# Mutating a nanobody against a Shewanellaceae transcriptional antiterminator

The target was a transcriptional antiterminator from Shewanellaceae, or possibly one domain of it.

Target sequence: MMTPYQPISCSLYDQIELACIKGKTIKIELLDGSEITAVPKTTETHSDKNEYLVLTNAEQEVSIRLDLIAMLHFCL

Starting nanobody, numbered sequentially along the chain: QVQLVESGGALVQPGGSLRLSCAASGFSVSRYLMRWYRQAPGKEREWVAGMYSRGRMVSYEDSVKGRFTISRDDARNTVYLQMNSLKPEDTAVYYCNVYIRRDYWGQGTQVTVSS

This is the structural model for those sequences.
């Protein structure tokens, strides 16, 4: 069951865009407390009109709806 | 088919300028995040600059900020990297990149900054 899409803050949106531009491995904390570590590639608008962050891990593509993202952690 | 073709690399003296071009086909540069990378001999490929699809965000690696400018011409489907105040440490093969289900790279263009 998908929750209704909620706009995300401009600050978080900018961090997502910057992460995609740099293309380095990051850790993504989701609203449900789970975490994903992957390389951000781009954002996309899908046919449901929602915007998604597209990432890869070992050539596997993962898409995350932007409003499910709580925080990005830039790994060093 | 997605293709990227870089051009404009040359031998220049320190302090000189170059403009690199990345001619794209098979997709519209206005719809995708376009990035420039470079790779010096014996080093890993490093990110240089990027431009998000809507032109909303542009970002640069710290060592090139203020010297390099990324831009695009949507009618020509081409992305540019204007490089000013070039230094010997800018010597590298420069690549443009797009991600569409996978990473696509051009063949690269050699920039050499030497007196």

All structures and changes in binding were predicted by computer, and none was measured at the bench.

## 1. Arg35Ile

The Arg35Ile mutant ranked worse than the starting nanobody, which remained the working design. Arg35, in CDR1, had hydrogen-bonded to the backbone of target Cys20 and rested against Ile21, although it lay near the like charge of target Lys41. Isoleucine removed that charge but offered no side-chain hydrogen bond. The mutant could not be placed reliably, so the value of that bond could only be inferred.

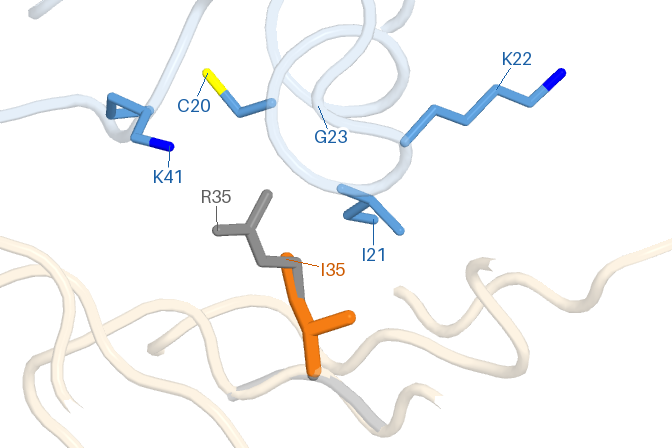
Arg35Ile laid onto the earlier pose, with the old side chain gray, the new one orange, and target residues including Cys20, Ile21 and Lys41 blue. These views use one predicted model apiece and draw its polar contacts as dashes; the discussion ignores those that don't recur across predictions.

## 2. Tyr99Asp

Predicted binding was greatly reduced by Tyr99Asp, and the mutation was dropped. This CDR3 tyrosine had lain against the target's strand residues Lys41 and Thr56 and hydrogen-bonded to Glu61. No dependable binding mode emerged for the mutant. Aspartate probably failed to replace the ring's broad surface, and its charge may have been repelled by Glu61.

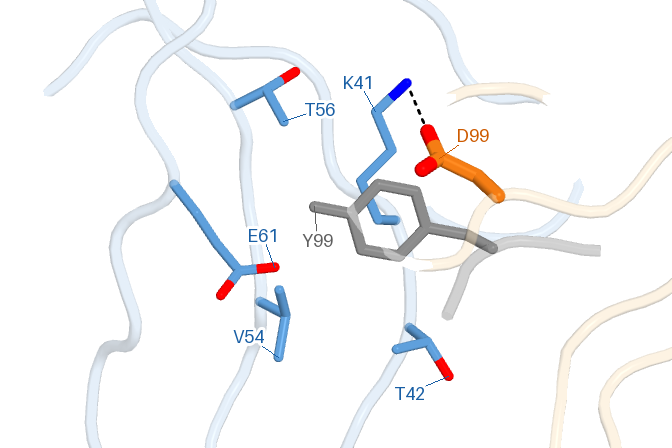
Tyr99Asp beside target Lys41, Thr56 and Glu61.

## 3. Leu33His, Gly50Tyr, Tyr52Phe and Tyr99His

Together, Leu33His, Gly50Tyr, Tyr52Phe and Tyr99His ranked far worse and were discarded. Binder Leu33 had rested on the target helix at Cys20 and Ile21, and Gly50 had grazed Ile21. Binder Tyr52 had spanned target Glu17, Ile21 and Thr43, hydrogen-bonding to the last. Losing its hydroxyl, adding bulk at position 50 or disturbing the packing at 33 and 99 could each have hurt, but the mutant's placement was uncertain and no cause was isolated.

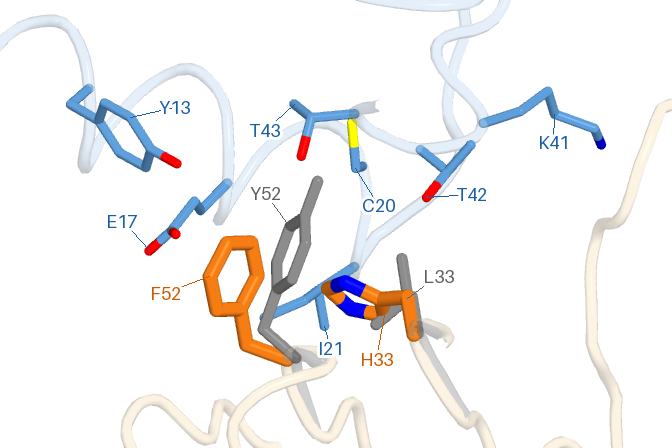
Tyr52Phe and Leu33His laid onto the earlier pose, with target Glu17, Cys20, Ile21 and Thr43.

## 4. Gly50Pro, Tyr52Phe, Tyr99His and Arg101Lys

The mutant carrying Gly50Pro, Tyr52Phe, Tyr99His and Arg101Lys ranked far below the working design and was not kept. Arg101, in CDR3, had formed salt bridges with target Glu44 and Glu61. Lysine preserved the charge but lacked the broad guanidinium group that suits such bridging. With both interface tyrosines also replaced, a proline constraining the backbone and no trustworthy complex to inspect, the loss could not be apportioned.

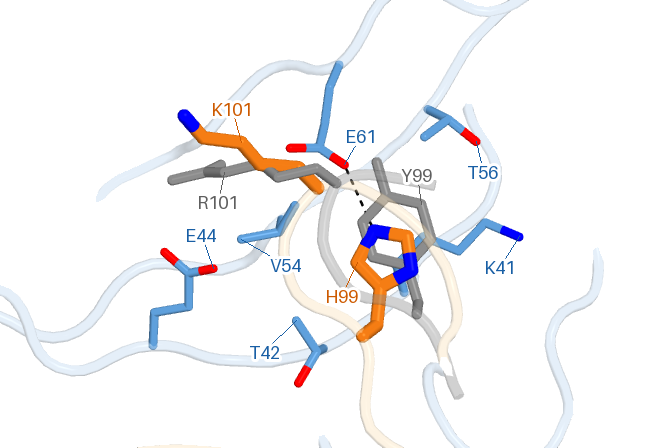
Tyr99His and Arg101Lys near target Lys41, Glu44, Thr56 and Glu61.

## 5. Gly50Asp, Tyr52Gly, Tyr99Arg and Arg101Lys

Combining Gly50Asp, Tyr52Gly, Tyr99Arg and Arg101Lys sharply reduced predicted binding, and the working design stood. Glycine removed the ring that had lain between the target's helix and Thr43, aspartate introduced a charge where the binder had approached nonpolar Ile21, and arginine replaced the tyrosine beside the target's positive Lys41. All were plausible liabilities, though the mutant's orientation was too uncertain to confirm any.

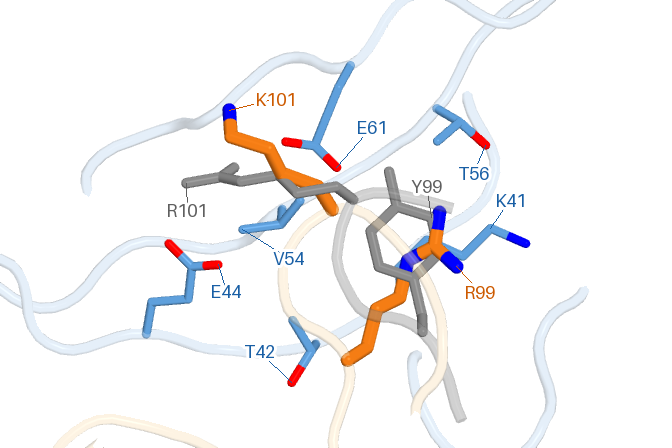
Tyr99Arg and Arg101Lys with target Lys41, Glu44, Thr56 and Glu61.

## 6. Leu33Ala, Arg56Ser, Val58Gln and Ser59Ala

With Leu33Ala, Arg56Ser, Val58Gln and Ser59Ala, predicted binding improved, and this mutant became the working design. Ala33 still met target Cys20 but gave up leucine's packing against Ile21. In CDR2, Ser56 lost arginine's salt bridges to target Asp14 and Glu17, while Gln58 and Ala59 only brushed the helix. Binder Arg35 was also no longer close to the like charge of target Lys41.

Smaller side chains may have let the nanobody settle more comfortably, although no single mutation could be credited. The salt bridges from position 56 were evidently dispensable in this combination.

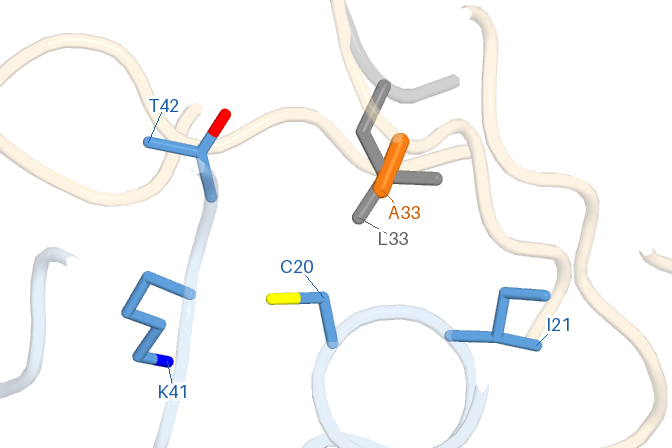
Leu33Ala beside target Cys20, Ile21, Lys41 and Thr42.

## 7. Ile100Ala

Ile100Ala left predicted binding essentially unchanged and was not adopted. Although this CDR3 position lay between the interface residues Tyr99 and Arg101, neither isoleucine nor alanine made a lasting contact with the target, which probably explained the indifference.

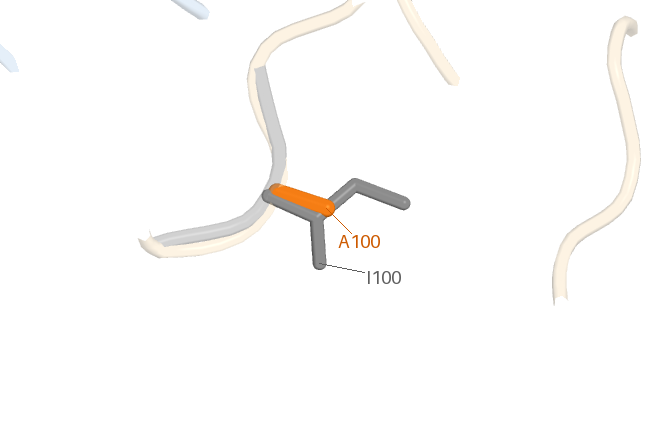
Ile100Ala, with no target residue close enough to be drawn.

## 8. Ser53Ile

The Ser53Ile mutant ranked better and took over as the working design. Serine at this CDR2 position had made no consistent contact, whereas isoleucine just reached the target's strand at Thr42 and Thr43. Elsewhere, binder Arg35 gained packing against target Ile21, and binder Ser56 a hydrogen bond to Glu17. Because isoleucine's own contact was so light, some of the benefit may have come from a shift in how the neighboring residues sat.

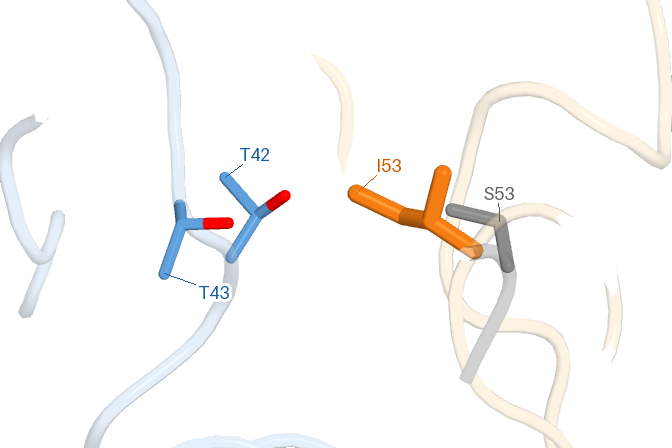
Ser53Ile next to target Thr42 and Thr43.

## 9. Arg35Tyr, Met57His, Tyr99Phe and Arg101Lys

The combination of Arg35Tyr, Met57His, Tyr99Phe and Arg101Lys ranked far worse and was set aside. Binder Arg35 had been hydrogen-bonding to the target backbone at Cys20, Ile21 and Lys41, while Met57 lay along the helix from Asp14 to Ile21. Rigid rings may have been poor substitutes for these long, flexible chains, and phenylalanine lacked the hydroxyl with which Tyr99 could bond to target Glu61. The complex was not predicted with confidence, and the effects could not be separated.

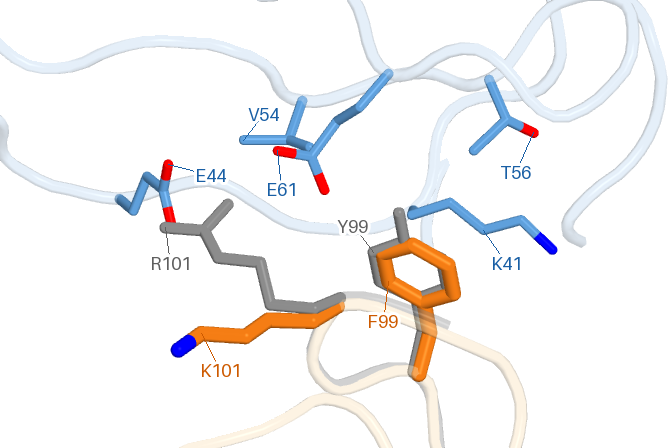
Tyr99Phe and Arg101Lys laid onto the earlier pose, with target Lys41, Glu44, Thr56 and Glu61.

## 10. Val29Ser, Ile53Leu, Ala59Ser and Asp103Asn

Val29Ser, Ile53Leu, Ala59Ser and Asp103Asn together greatly reduced predicted binding, so the mutant was rejected. In CDR3, Asp103's salt bridge to target Lys41 gave way to a glancing contact from neutral asparagine. Leu53 lost touch with the strand, Ser59 leaned on target Lys22, and position 29 still had no stable contact.

Binder Ala33 and Arg54 gained packing, but Arg35 lost its hold on target Ile21 and Ser56 its bond to Glu17. The missing salt bridge was a reasonable suspect, though not an isolated one.

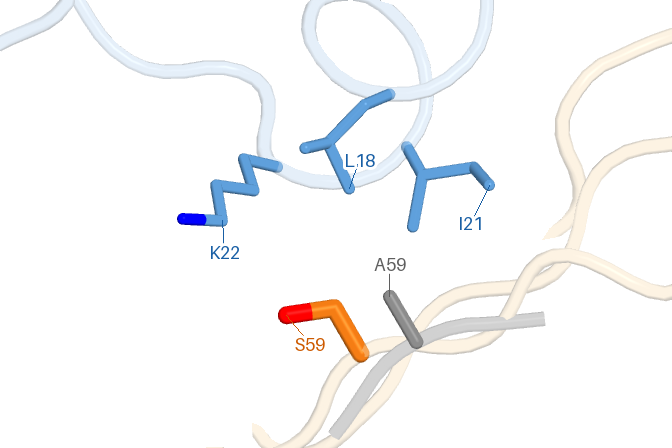
Ala59Ser beside target Leu18, Ile21 and Lys22.

## 11. Val29Ser

On its own, Val29Ser improved predicted binding and was carried into the working design. Neither side chain at this CDR1 position engaged the target steadily, so direct contacts did not explain the gain. Binder Arg31, Ala33 and Tyr52 gained packing against target Tyr13, Cys20 and Thr43, respectively, while target Ile21 lost its backbone bond from Arg35 and its packing with Met57. An indirect adjustment of the loop was one possible explanation.

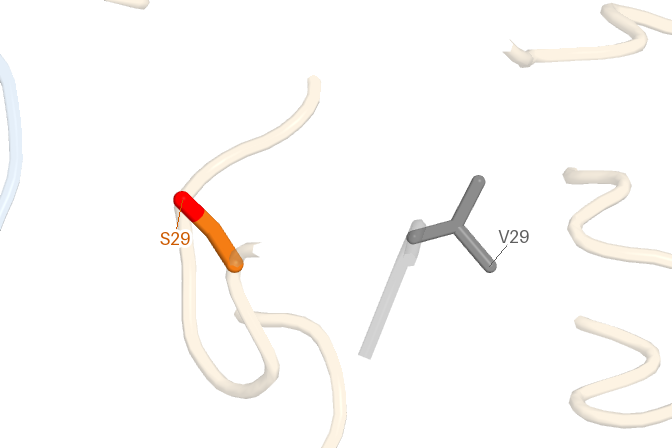
Val29Ser, with the old binder laid onto the new pose and no target residue near enough to be drawn.

## 12. Gly50Lys

Gly50Lys ranked far worse, and glycine was retained. This CDR2 residue had made only faint contact with target Ile21, and the mutant had no reliable placement. A long, charged side chain probably found little room so near the hydrophobic part of the helix.

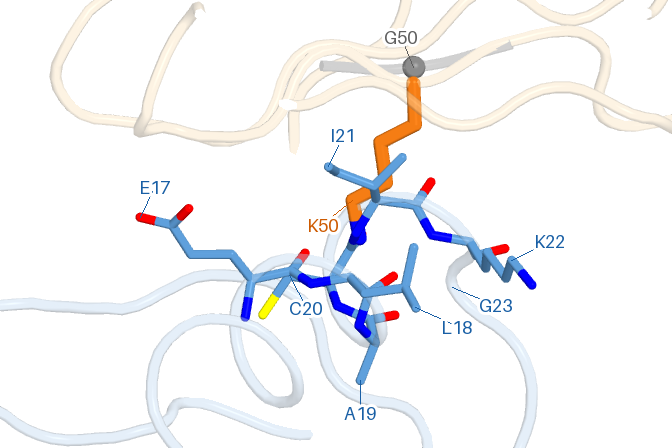
Gly50Lys laid onto the earlier pose, with target residues Glu17 through Gly23.

## 13. Gly50Arg

With Gly50Arg, predicted binding was greatly reduced, leaving the working design as it was. Glycine's light touch on target Ile21 again gave way to an uncertain complex. The result suggested that a residue with little contact can matter by leaving space, although lysine and arginine could not distinguish the cost of bulk from that of charge.

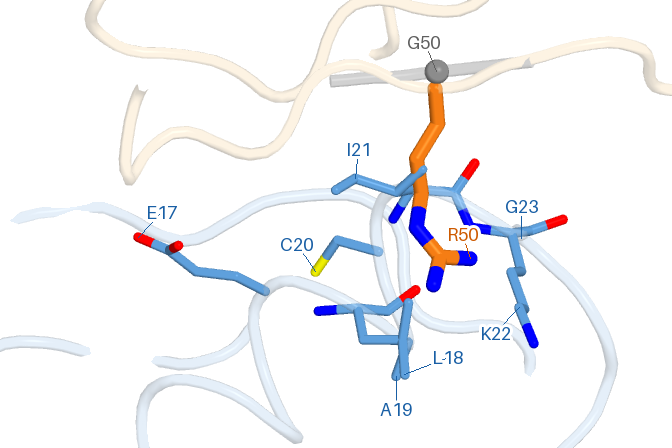
Gly50Arg laid onto the earlier pose, with target Ile21 and its neighbors.

## 14. Ala59Ser

The Ala59Ser mutant ranked about level with the working design, which kept its alanine. Both side chains skimmed target Leu18, Ile21 and Lys22, so the added hydroxyl appeared to matter little. Since neither this mutation nor Val29Ser was harmful alone, the loss in mutant 10 more likely arose from Ile53Leu, Asp103Asn or the combination.

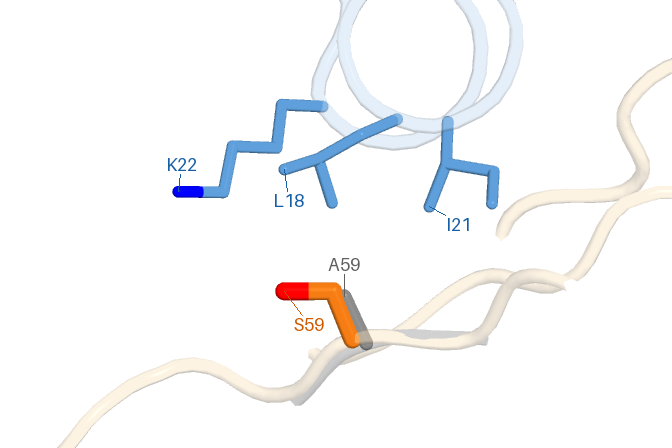
Ala59Ser with target Leu18, Ile21 and Lys22.

## 15. Tyr52Gln

Tyr52Gln reduced predicted binding and was not retained. The tyrosine had fitted against target Glu17, Cys20, Ile21 and Thr43, hydrogen-bonding to both the backbone and side chain of Thr43. Glutamine merely grazed Glu17 and Ile21. Binder Met57 regained packing against Ile21, but the hydrogen bonds linking Ser56 and Met57 to the target helix disappeared. The ring thus seemed both to fill the space between helix and strand and to steady the rest of CDR2.

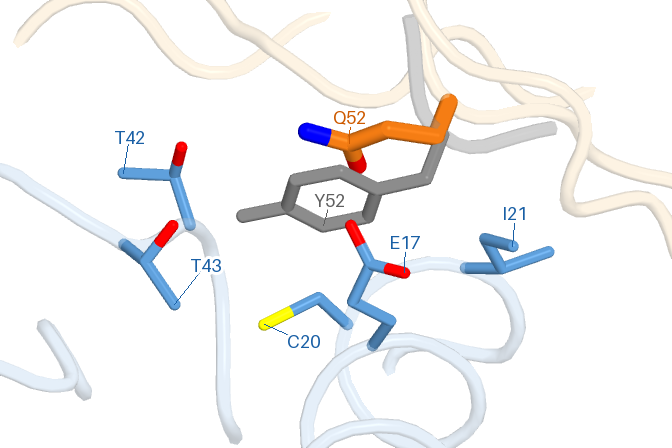
Tyr52Gln among target Glu17, Cys20, Ile21 and Thr43.

## 16. Met51Arg, Tyr52Lys, Gly55His and Tyr99Ala

A mutant with Met51Arg, Tyr52Lys, Gly55His and Tyr99Ala ranked far worse and was discarded. Lys52 formed a salt bridge with target Glu17 and hydrogen-bonded to Thr43, but lost tyrosine's backbone bond and its packing against Cys20 and Thr43. His55 settled against target Tyr13 and Glu17, and Arg51, like methionine, only brushed Ile21.

Ala99 kept contact with target Lys41 but no longer reached Thr56 or Glu61, and binder Arg31, Ala33 and Arg35 each lost packing. The new contacts apparently could not make up for these combined losses.

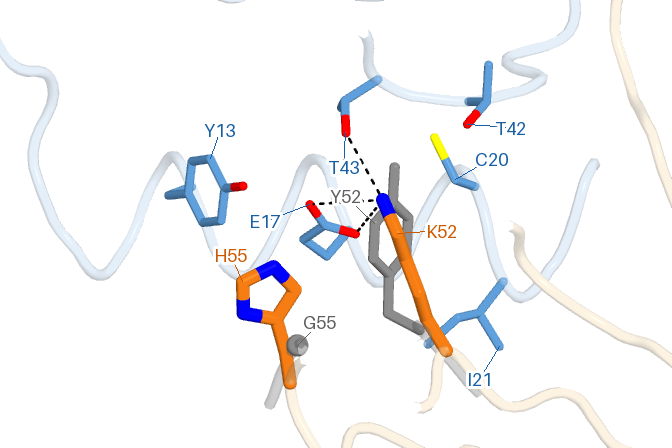
Tyr52Lys and Gly55His near target Tyr13, Glu17, Ile21 and Thr43.

## 17. Ala33Val

Predicted binding was about the same after Ala33Val, so alanine stayed. Valine preserved the packing against target Cys20 and Ile21 and extended it to Thr42. Other contacts were exchanged: binder Arg31, for example, gained a hydrogen bond to target Thr43 but left Tyr13, and Ser56 lost its bond to target Asp14. Gains and losses may have roughly cancelled.

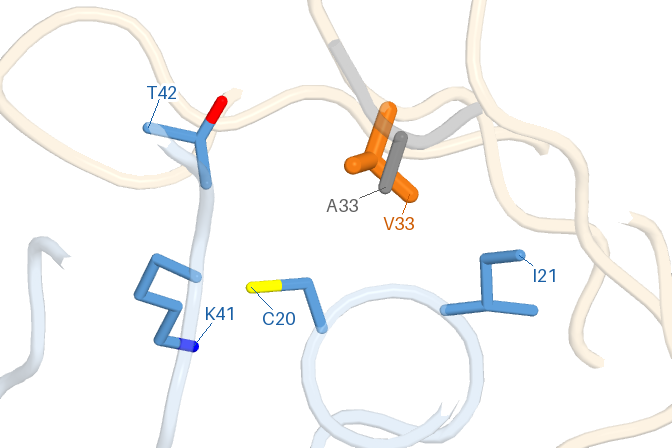
Ala33Val beside target Cys20, Ile21, Lys41 and Thr42.

## The final design and what the predictions favored

The best design overall was mutant 11, which carried Val29Ser, Leu33Ala, Ser53Ile, Arg56Ser, Val58Gln and Ser59Ala. It ranked far better than the starting nanobody, and its interface was predicted with confidence.

Final sequence: QVQLVESGGALVQPGGSLRLSCAASGFSSSRYAMRWYRQAPGKEREWVAGMYIRGSMQAYEDSVKGRFTISRDDARNTVYLQMNSLKPEDTAVYYCNVYIRRDYWGQGTQVTVSS

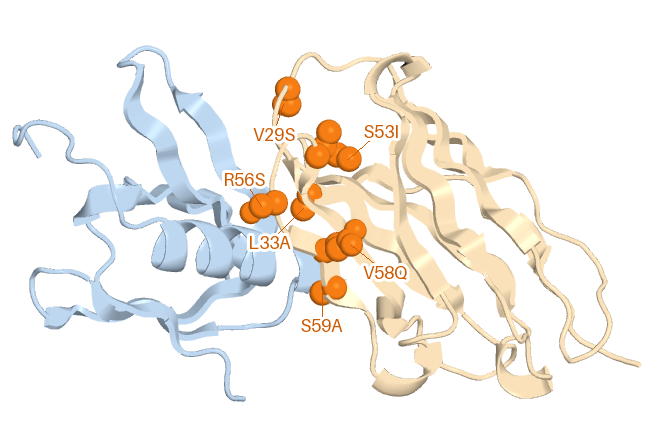
The whole final complex, with the target pale blue, the binder pale orange and the side chains that differ from the start as orange spheres.

Against the target's helix, the predictions favored close packing combined with hydrogen bonds involving the backbone. Binder Tyr52 supplied a ring against the helix and a hydroxyl suited to Thr43 on the strand, while Arg35 offered a long donor to the backbone of target Cys20 and Lys41. Binder Met57 and framework Trp47 added nonpolar cover, and Arg31 paired with target Glu17. Small residues served well nearby: glycine at 50, alanine or valine at 33, and alanine or serine at 59. Isoleucine at 53 and serine at 29 each helped despite little or no direct contact.

Against the strands, the predictions favored a broad aromatic side chain and complementary charges. Binder Tyr99 covered target Lys41 and Thr56 and bonded to Glu61, Arg101 paired with Glu44 and Glu61, and Asp103 paired with Lys41. The case for Arg101 and Asp103, as for Met57, rested on modelled contacts and combined mutations only.

The clearest changes to avoid, for predicted binding, were a large charged residue at 50, isoleucine in place of Arg35, and a smaller polar or acidic side chain in place of Tyr52 or Tyr99.